Researcher: The target is an alpha/beta hydrolase domain-containing protein from Burkholderiaceae.

Target sequence: MPFGPCVRPLTLAGDSAGGNLAAAVATALRDAGEGGLDGIALVYPALGIEPQSPARETEAHAPMLTLDDVHRYRALYWNGRFEDDDAALDALLNDDPLLRASVPLAAKRFDGLPPVLAIGVEHDPLRDDACVYVERIVTAGGPARYWMGAGLVHGCWRALATSPQAARMHRLVGEFLLAPRA

Starting minibinder sequence: GTIIIDPATSPLNPAKVRQLPAEGDASPERLREIWEEQFDQILRAARGVRAGDKSGLAPFEVIRH

The predicted pose of the binder on its target:
């Protein structure tokens, strides 16, 4: 089978924990020196150990997902292993590459990733993870775009009911997946 | 094509934390194993497509453009 320029683009799209996995896979392919992934679309992804500010504070009691929900998950997954000190945390993650892989914001560098569209939604404690991720990629010189869905809530990508903002979100994701670029 | 990664069955889905597995599935070790299984499945699917093998796509929703 020829695999040259006739190969169609391959992209990943994921929401919430699916966005976490999409970002993790993109990082792993980058680290292995492998091509073949042309873009990732991340919809209200969970990318850090702790949700990024200011959404962590302002959206702690959001309607579909609360900060307490996130903290209960964190307590189970981490079992007290995370470190408040950055150097101690980095040392822990250096000894556990799989654990580091599960935290895309803990990546050691942000260059060399395929084009990223990352979406945060306003009423979500996880909202700003996407924003911070894009900022780190752009600072490293990479192609990434952030869009914030004003008025939207966690889970909206899969909701049957639509709104003008949900329709915009779906159009943005669809356009990106057809032609991935920042 | 686009591989859609659905969080519905993932133990890393924060929205499912309210529905915590009551028996045996809540340990840190088990949650890590489930994450690793999903990560490996997606990684294998992406690598397979690059090599011309689409068999790894079977468990995924795939959007063709």
């Amino acid at each position: 089978m020829p695999f040259g320029p006739c190969v169609r683009p391959l992209t990943l799209a994921g929401d919430s924990a699916g966005g976490n996995l999409a970002a993790a896979v993109a990082t792993a392919l980058r680290d292995a020196g492998e091509g073949g992934l042309d873009g990732i679309a991340l919809v209200y992804p969970a990318l850090g150990i702790e949700p990024q500010s200011p959404a962590r504070e302002t959206e702690a009691h959001a309607p579909m997902l609360t900060l307490d929900d996130v903290h209960r998950y964190r307590a189970l997954y981490w079992n007290g292993r995370f470190e408040d000190d950055d150097a101690a945390l980095d040392a822990l993650l250096n000894d556990d590459p799989l654990l580091r892989a599960s935290v895309p914001l803990a990546a050691k560098r942000f260059d060399g990733l395929p084009p990223v569209l990352a979406i945060g939604v306003e009423h979500d404690p996880l909202r700003d993870d996407a924003c911070v991720y894009v900022e780190r990629i752009v600072t490293a010189g990479g192609p990434a775009r952030y869009w914030m869905g004003a008025g939207l809530v966690h889970g909206c990508w899969r909701a049957l009911a639509t709104s003008p903002q949900a329709a915009r979100m779906h159009r943005l994701v669809g356009e990106f997946l057809l032609a991935p670029r920042a | 094509g686009t591989i859609i990664i659905d969080p519905a069955t993932s133990p890393l889905n924060p929205a499912k934390v309210r529905q915590l597995p009551a028996e045996g599935d809540a340990s840190p070790e088990r949650l890590r194993e489930i994450w690793e299984e999903q990560f490996d499945q997606i990684l294998r699917a992406a690598r397979g497509v690059r090599a011309g093998d689409k068999s790894g796509l079977a468990p995924f929703e795939v959007i063709r453009h």

Modeller: All the structures and binding effects we discuss are computed predictions, not experimental measurements.

Researcher: The first round changes the binder's R to S at position 50, in the second helix. The arginine lies against target G35 and G36. What happens?

Modeller: It scores level with the starting sequence, which remains the working design. Serine makes no lasting contact, and binder I42 and V49 lose their contacts with target L12 and L10, respectively. The arginine's packing seems to contribute little.

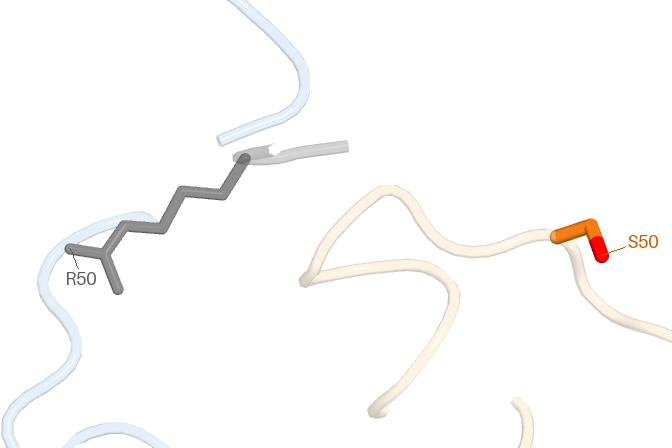
R to S at position 50, with the old binder overlaid on the new pose: the old side chain is gray, the new one orange, and target residues, blue in close-ups, are too distant to appear here. Only one of the repeated predictions is pictured each time, with dashes for its possible hydrogen bonds; the text follows the consensus of the predictions, so the two can differ.

Researcher: And L to V at position 12, a binder loop residue that rests on target Y73 and Y77?

Modeller: The mutation is computed to be neutral, so leucine stays. Valine reaches both tyrosines, which suggests that a smaller hydrophobic side chain serves about as well.

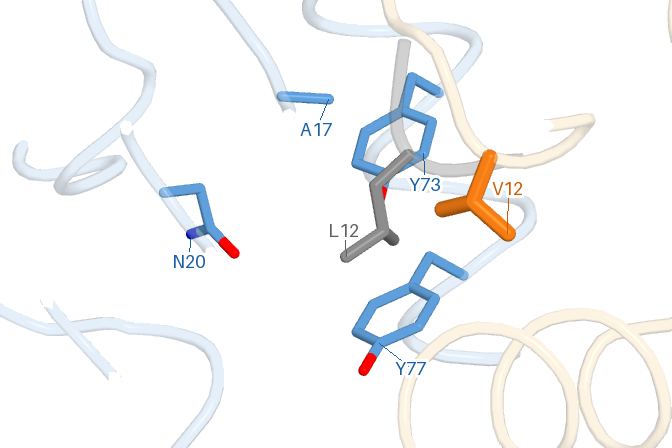
L to V at position 12, with target A17, N20, Y73 and Y77.

Researcher: In the same loop, D6 packs against target R158 and forms a salt bridge with it. What about D to N at position 6?

Modeller: Predicted binding is about the same, and aspartate is retained. Asparagine still packs against R158 and forms a hydrogen bond with it, which may make up for the lost charge pairing.

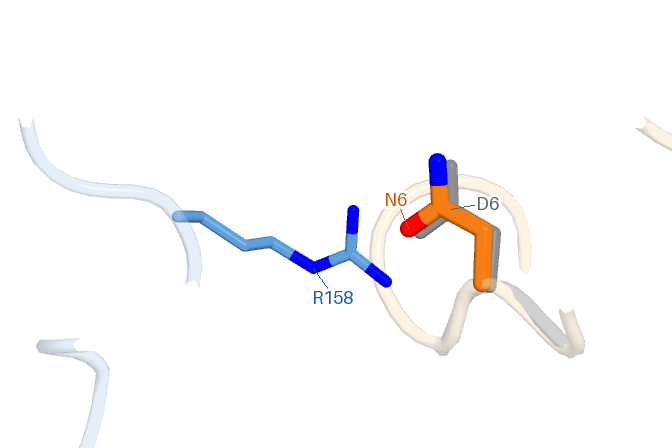
D to N at position 6, beside target R158.

Researcher: Next is F to L at position 39, in the second helix. The ring covers A24, V25 and A28 on a target helix.

Modeller: It performs on a par with the working design in silico and is not kept. Leucine holds A24 and V25, while binder L43 picks up A28, so the hydrophobic patch apparently stays covered.

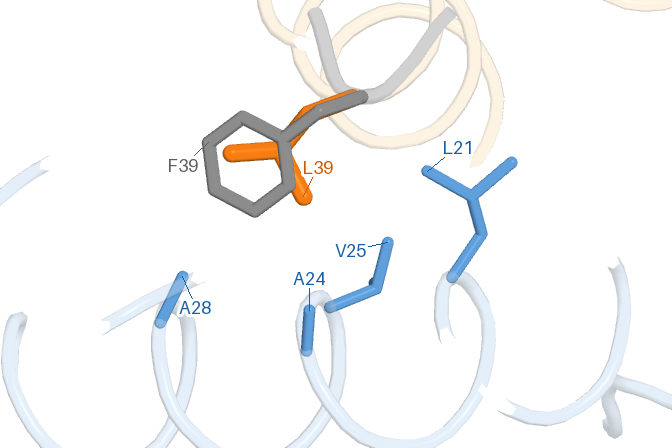
F to L at position 39, with target L21, A24, V25 and A28.

Researcher: How does A to S at position 51 fare? This alanine ends the second helix and has no stable target contact.

Modeller: The score barely moves, so alanine remains. Serine finds no steady partner either, which probably leaves its hydroxyl with nothing to add to the interface. Binder I5 loses contact with target L12 at no evident cost.

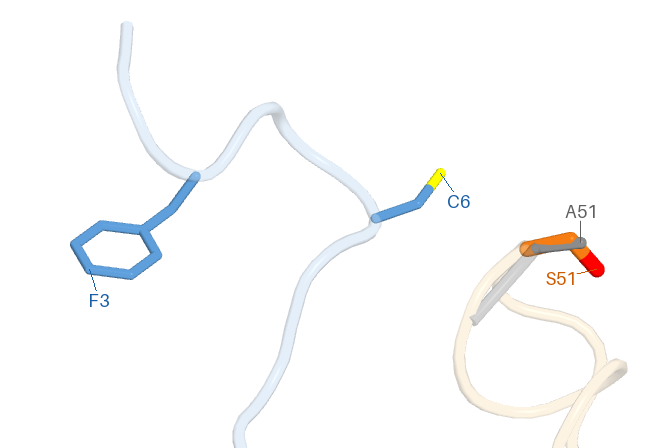
A to S at position 51, with target F3 and C6.

Researcher: What of G to S at position 52, the adjoining loop residue, also without a regular target partner?

Modeller: That is computed to be neutral too, and is set aside. Serine does not engage the target. Elsewhere, binder P11 gains target Y77 and binder V17 loses target R72, among other shifts with no apparent net effect.

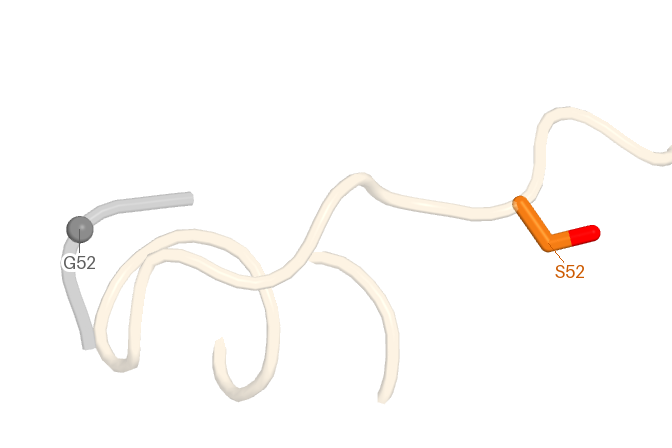
G to S at position 52, with the old binder overlaid on the new pose and no target residue near enough to draw.

Researcher: Early in the second helix, L31 sits against target L76 and Y77. What does L to M at position 31 do?

Modeller: The variant is predicted to bind about equally well, and leucine stays. Methionine meets the same residues, as seems reasonable for a flexible hydrophobic side chain of similar size. Binder V17 loses its packing with target D69 and R72.

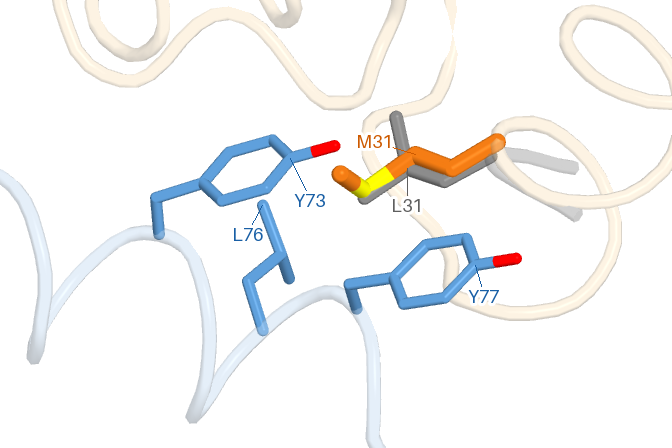
L to M at position 31, with target Y73, L76 and Y77.

Researcher: Further along that helix comes E to L at position 36. The glutamate leans on target L98.

Modeller: It scores neither above nor below the working design, which keeps glutamate. Leucine also touches L98. Pairing two leucines sounds attractive, but the glutamate's carbon atoms may already supply what this contact offers.

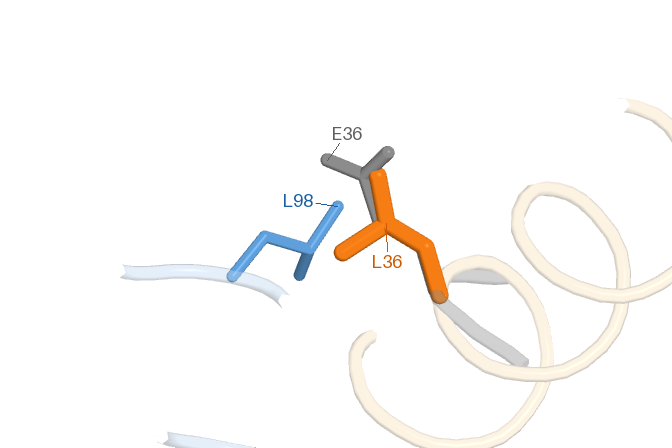
E to L at position 36, beside target L98.

Researcher: Back to the arginine that lies on target G35 and G36: what about R to E at position 50?

Modeller: Reversing the charge is computed to be neutral, so arginine remains. Glutamate only grazes target P2. Among other shifts, binder G1 gains a backbone hydrogen bond with target V7, and binder D6 loses its salt bridge. With serine also tolerated, charge at position 50 appears unimportant.

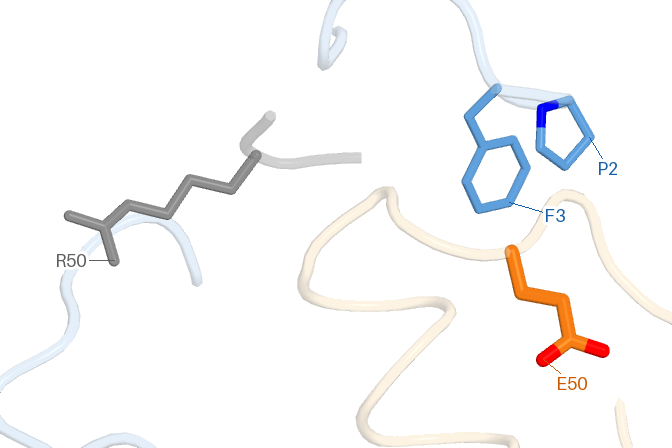
R to E at position 50, with the old binder overlaid on the new pose and target P2 and F3 drawn.

Researcher: In the binder's strand, I4 lightly brushes target A13, W157 and R158. How does I to V at position 4 compare?

Modeller: The two perform alike in silico, and isoleucine stays. Valine packs against W157, and the backbone of binder L12 gains a hydrogen bond to target Y73. Isoleucine and valine are both beta-branched and suit strands, which may make them interchangeable here.

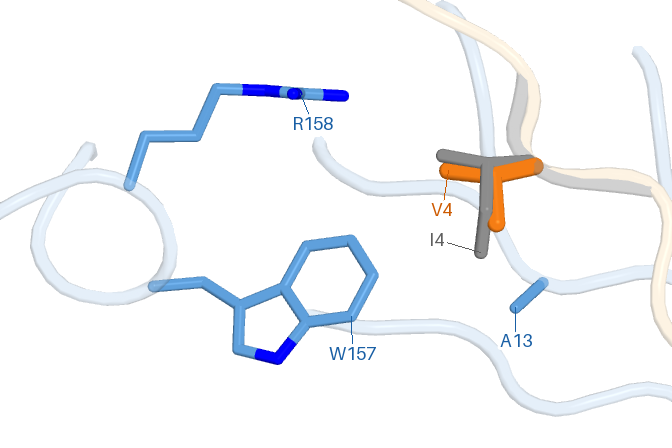
I to V at position 4, with target A13, W157 and R158.

Researcher: In the same strand, take G to M at position 1. The glycine's backbone forms hydrogen bonds with the backbones of target P9 and T11.

Modeller: This variant is predicted to bind better and becomes the working design. Methionine keeps those bonds, adds another from its backbone to T11, and packs against target L10. Binder P14 and R47 also gain contacts with target V70 and L29, respectively. The likely benefit is hydrophobic packing that reinforces the strand pairing, which glycine has no side chain to provide.

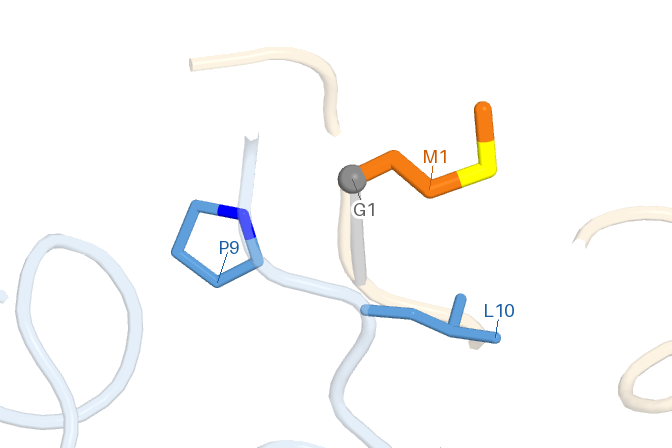
G to M at position 1, with target P9 and L10.

Researcher: With M1 in place, the next round is W to L at position 35, in the second helix. The tryptophan hydrogen-bonds to target N20 and contacts L21, A24, L98, A101 and S102.

Modeller: It underperforms the working design in silico, so tryptophan is kept. Leucine gives up all those contacts and touches only target Y77, which binder L12 no longer reaches. It is probably too small to fill the site, and it lacks the ring NH that can donate a hydrogen bond.

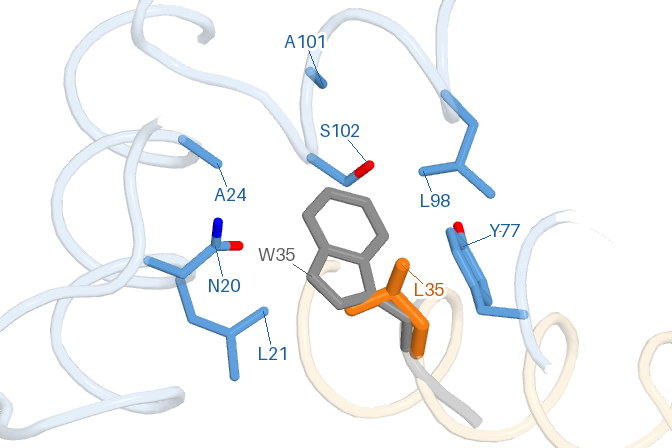
W to L at position 35, with target N20, L21, A24, Y77, L98, A101 and S102.

Researcher: And A to V at position 46, where the same helix just skims target L10?

Modeller: Predicted binding is essentially unchanged, and alanine remains. Valine packs against target L10 and L29, while binder R47 loses L29. The extra bulk may simply trade one contact for another.

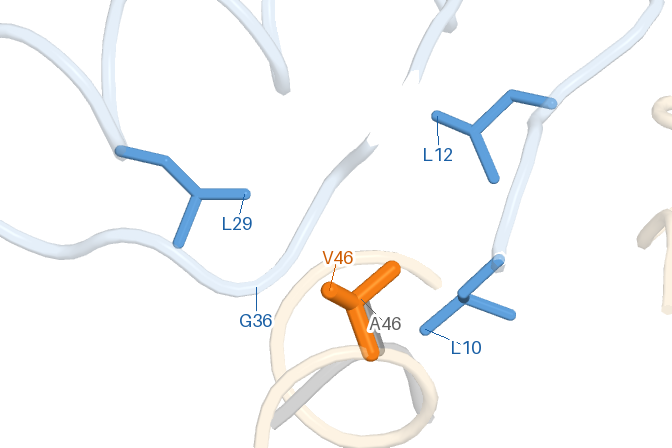
A to V at position 46, with target L10, L12, L29 and G36.

Researcher: D40, also in that helix, has no persistent target contact. What comes of D to E at position 40?

Modeller: It scores about the same and is not carried forward. Glutamate keeps the charge and, despite its longer reach, finds no partner, which likely explains the tie.

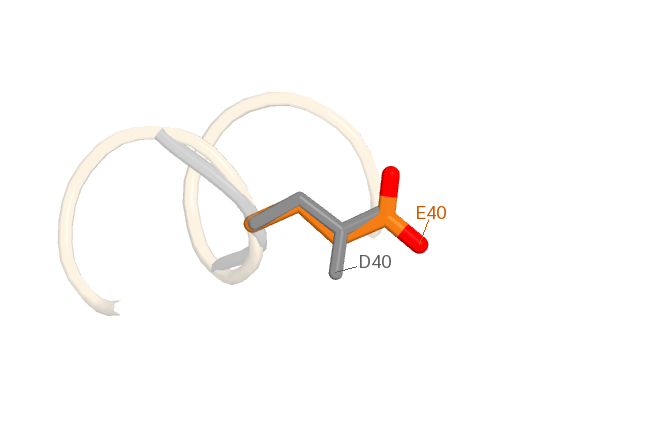
D to E at position 40, with no target residue close enough to show.

Researcher: In the loop between the helices, A26 makes glancing contact with target L76. What about A to V at position 26?

Modeller: The mutation is computed to be neutral, so alanine stays. Valine has no steady hold on the target, suggesting that the glancing contact matters little.

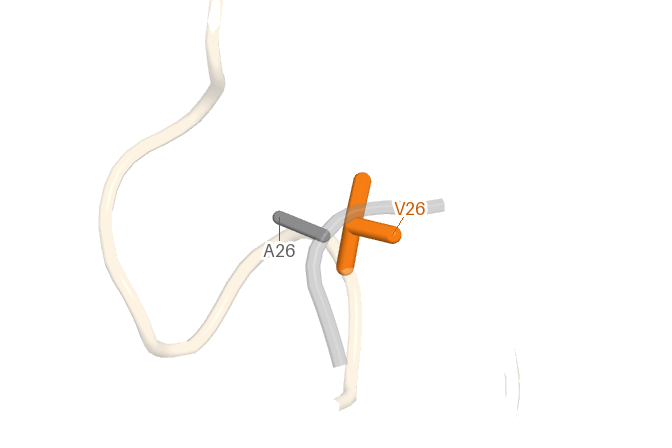
A to V at position 26, with no target residue within drawing range.

Researcher: How about P to E at position 21, in the first helix? The proline has no stable contact with the target.

Modeller: It scores far above the working design and replaces it. Glutamate forms a salt bridge with target R72. Nearby packing shifts as well: binder P14 moves from target V70 to D69, and binder V17 leaves target R72 and Y73. Binder L12 gains target N20, and binder R32 gains target Y77. The new charge pair is the likeliest cause. Removing proline may also help the helix, but this round cannot separate the two effects.

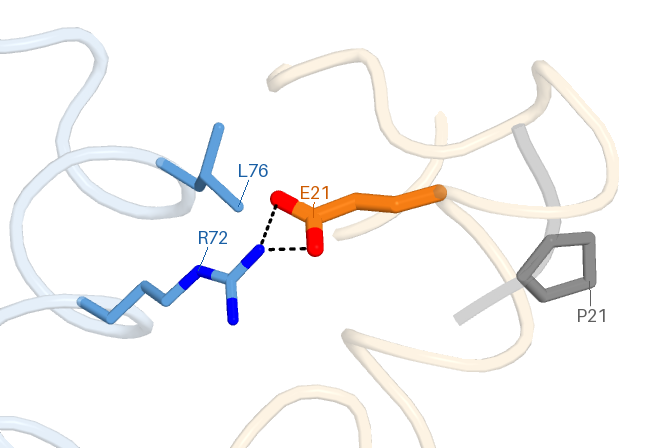
P to E at position 21, with target R72 and L76.

Researcher: Which design ranks highest overall?

Modeller: The one carrying G to M at position 1 and P to E at position 21. It is predicted to bind far better than the start, and its interface is modelled with confidence.

Final sequence: MTIIIDPATSPLNPAKVRQLEAEGDASPERLREIWEEQFDQILRAARGVRAGDKSGLAPFEVIRH

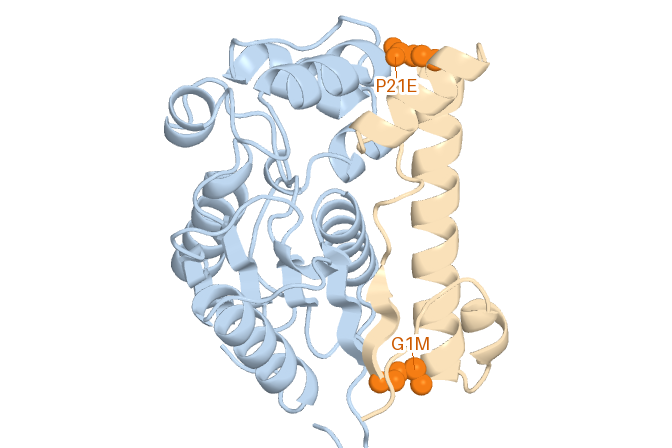
The final complex, with the target in pale blue, the binder in pale orange, and the changed side chains M1 and E21 as orange spheres.

Researcher: So what does this target want from a binder?

Modeller: The predictions favor a binder strand whose backbone pairs with target P9, T11 and A13, with hydrophobic side chains at positions 1, 3 and 5 covering target L10, L12 and L21. Methionine is preferred to glycine at position 1. They also favor glutamate at position 21, opposite target R72, and tryptophan at position 35, where a large ring can both pack and hydrogen-bond to target N20.

Hydrophobic residues at binder positions 12 and 31 cover the area around target Y77, while 39 and 42 cover the helix around target V25. Conservative swaps at 12, 31 and 39 are tolerated. Binder R32 and R47 pair with target D96 and E34, although their importance, like that of positions 3, 5 and 42, is inferred from contacts alone. The charges at binder positions 6, 36 and 50 appear dispensable.

The predictions argue against shrinking W35 to leucine, and against counting on added hydrophobicity alone, which brings no gain at positions 26, 36 or 46.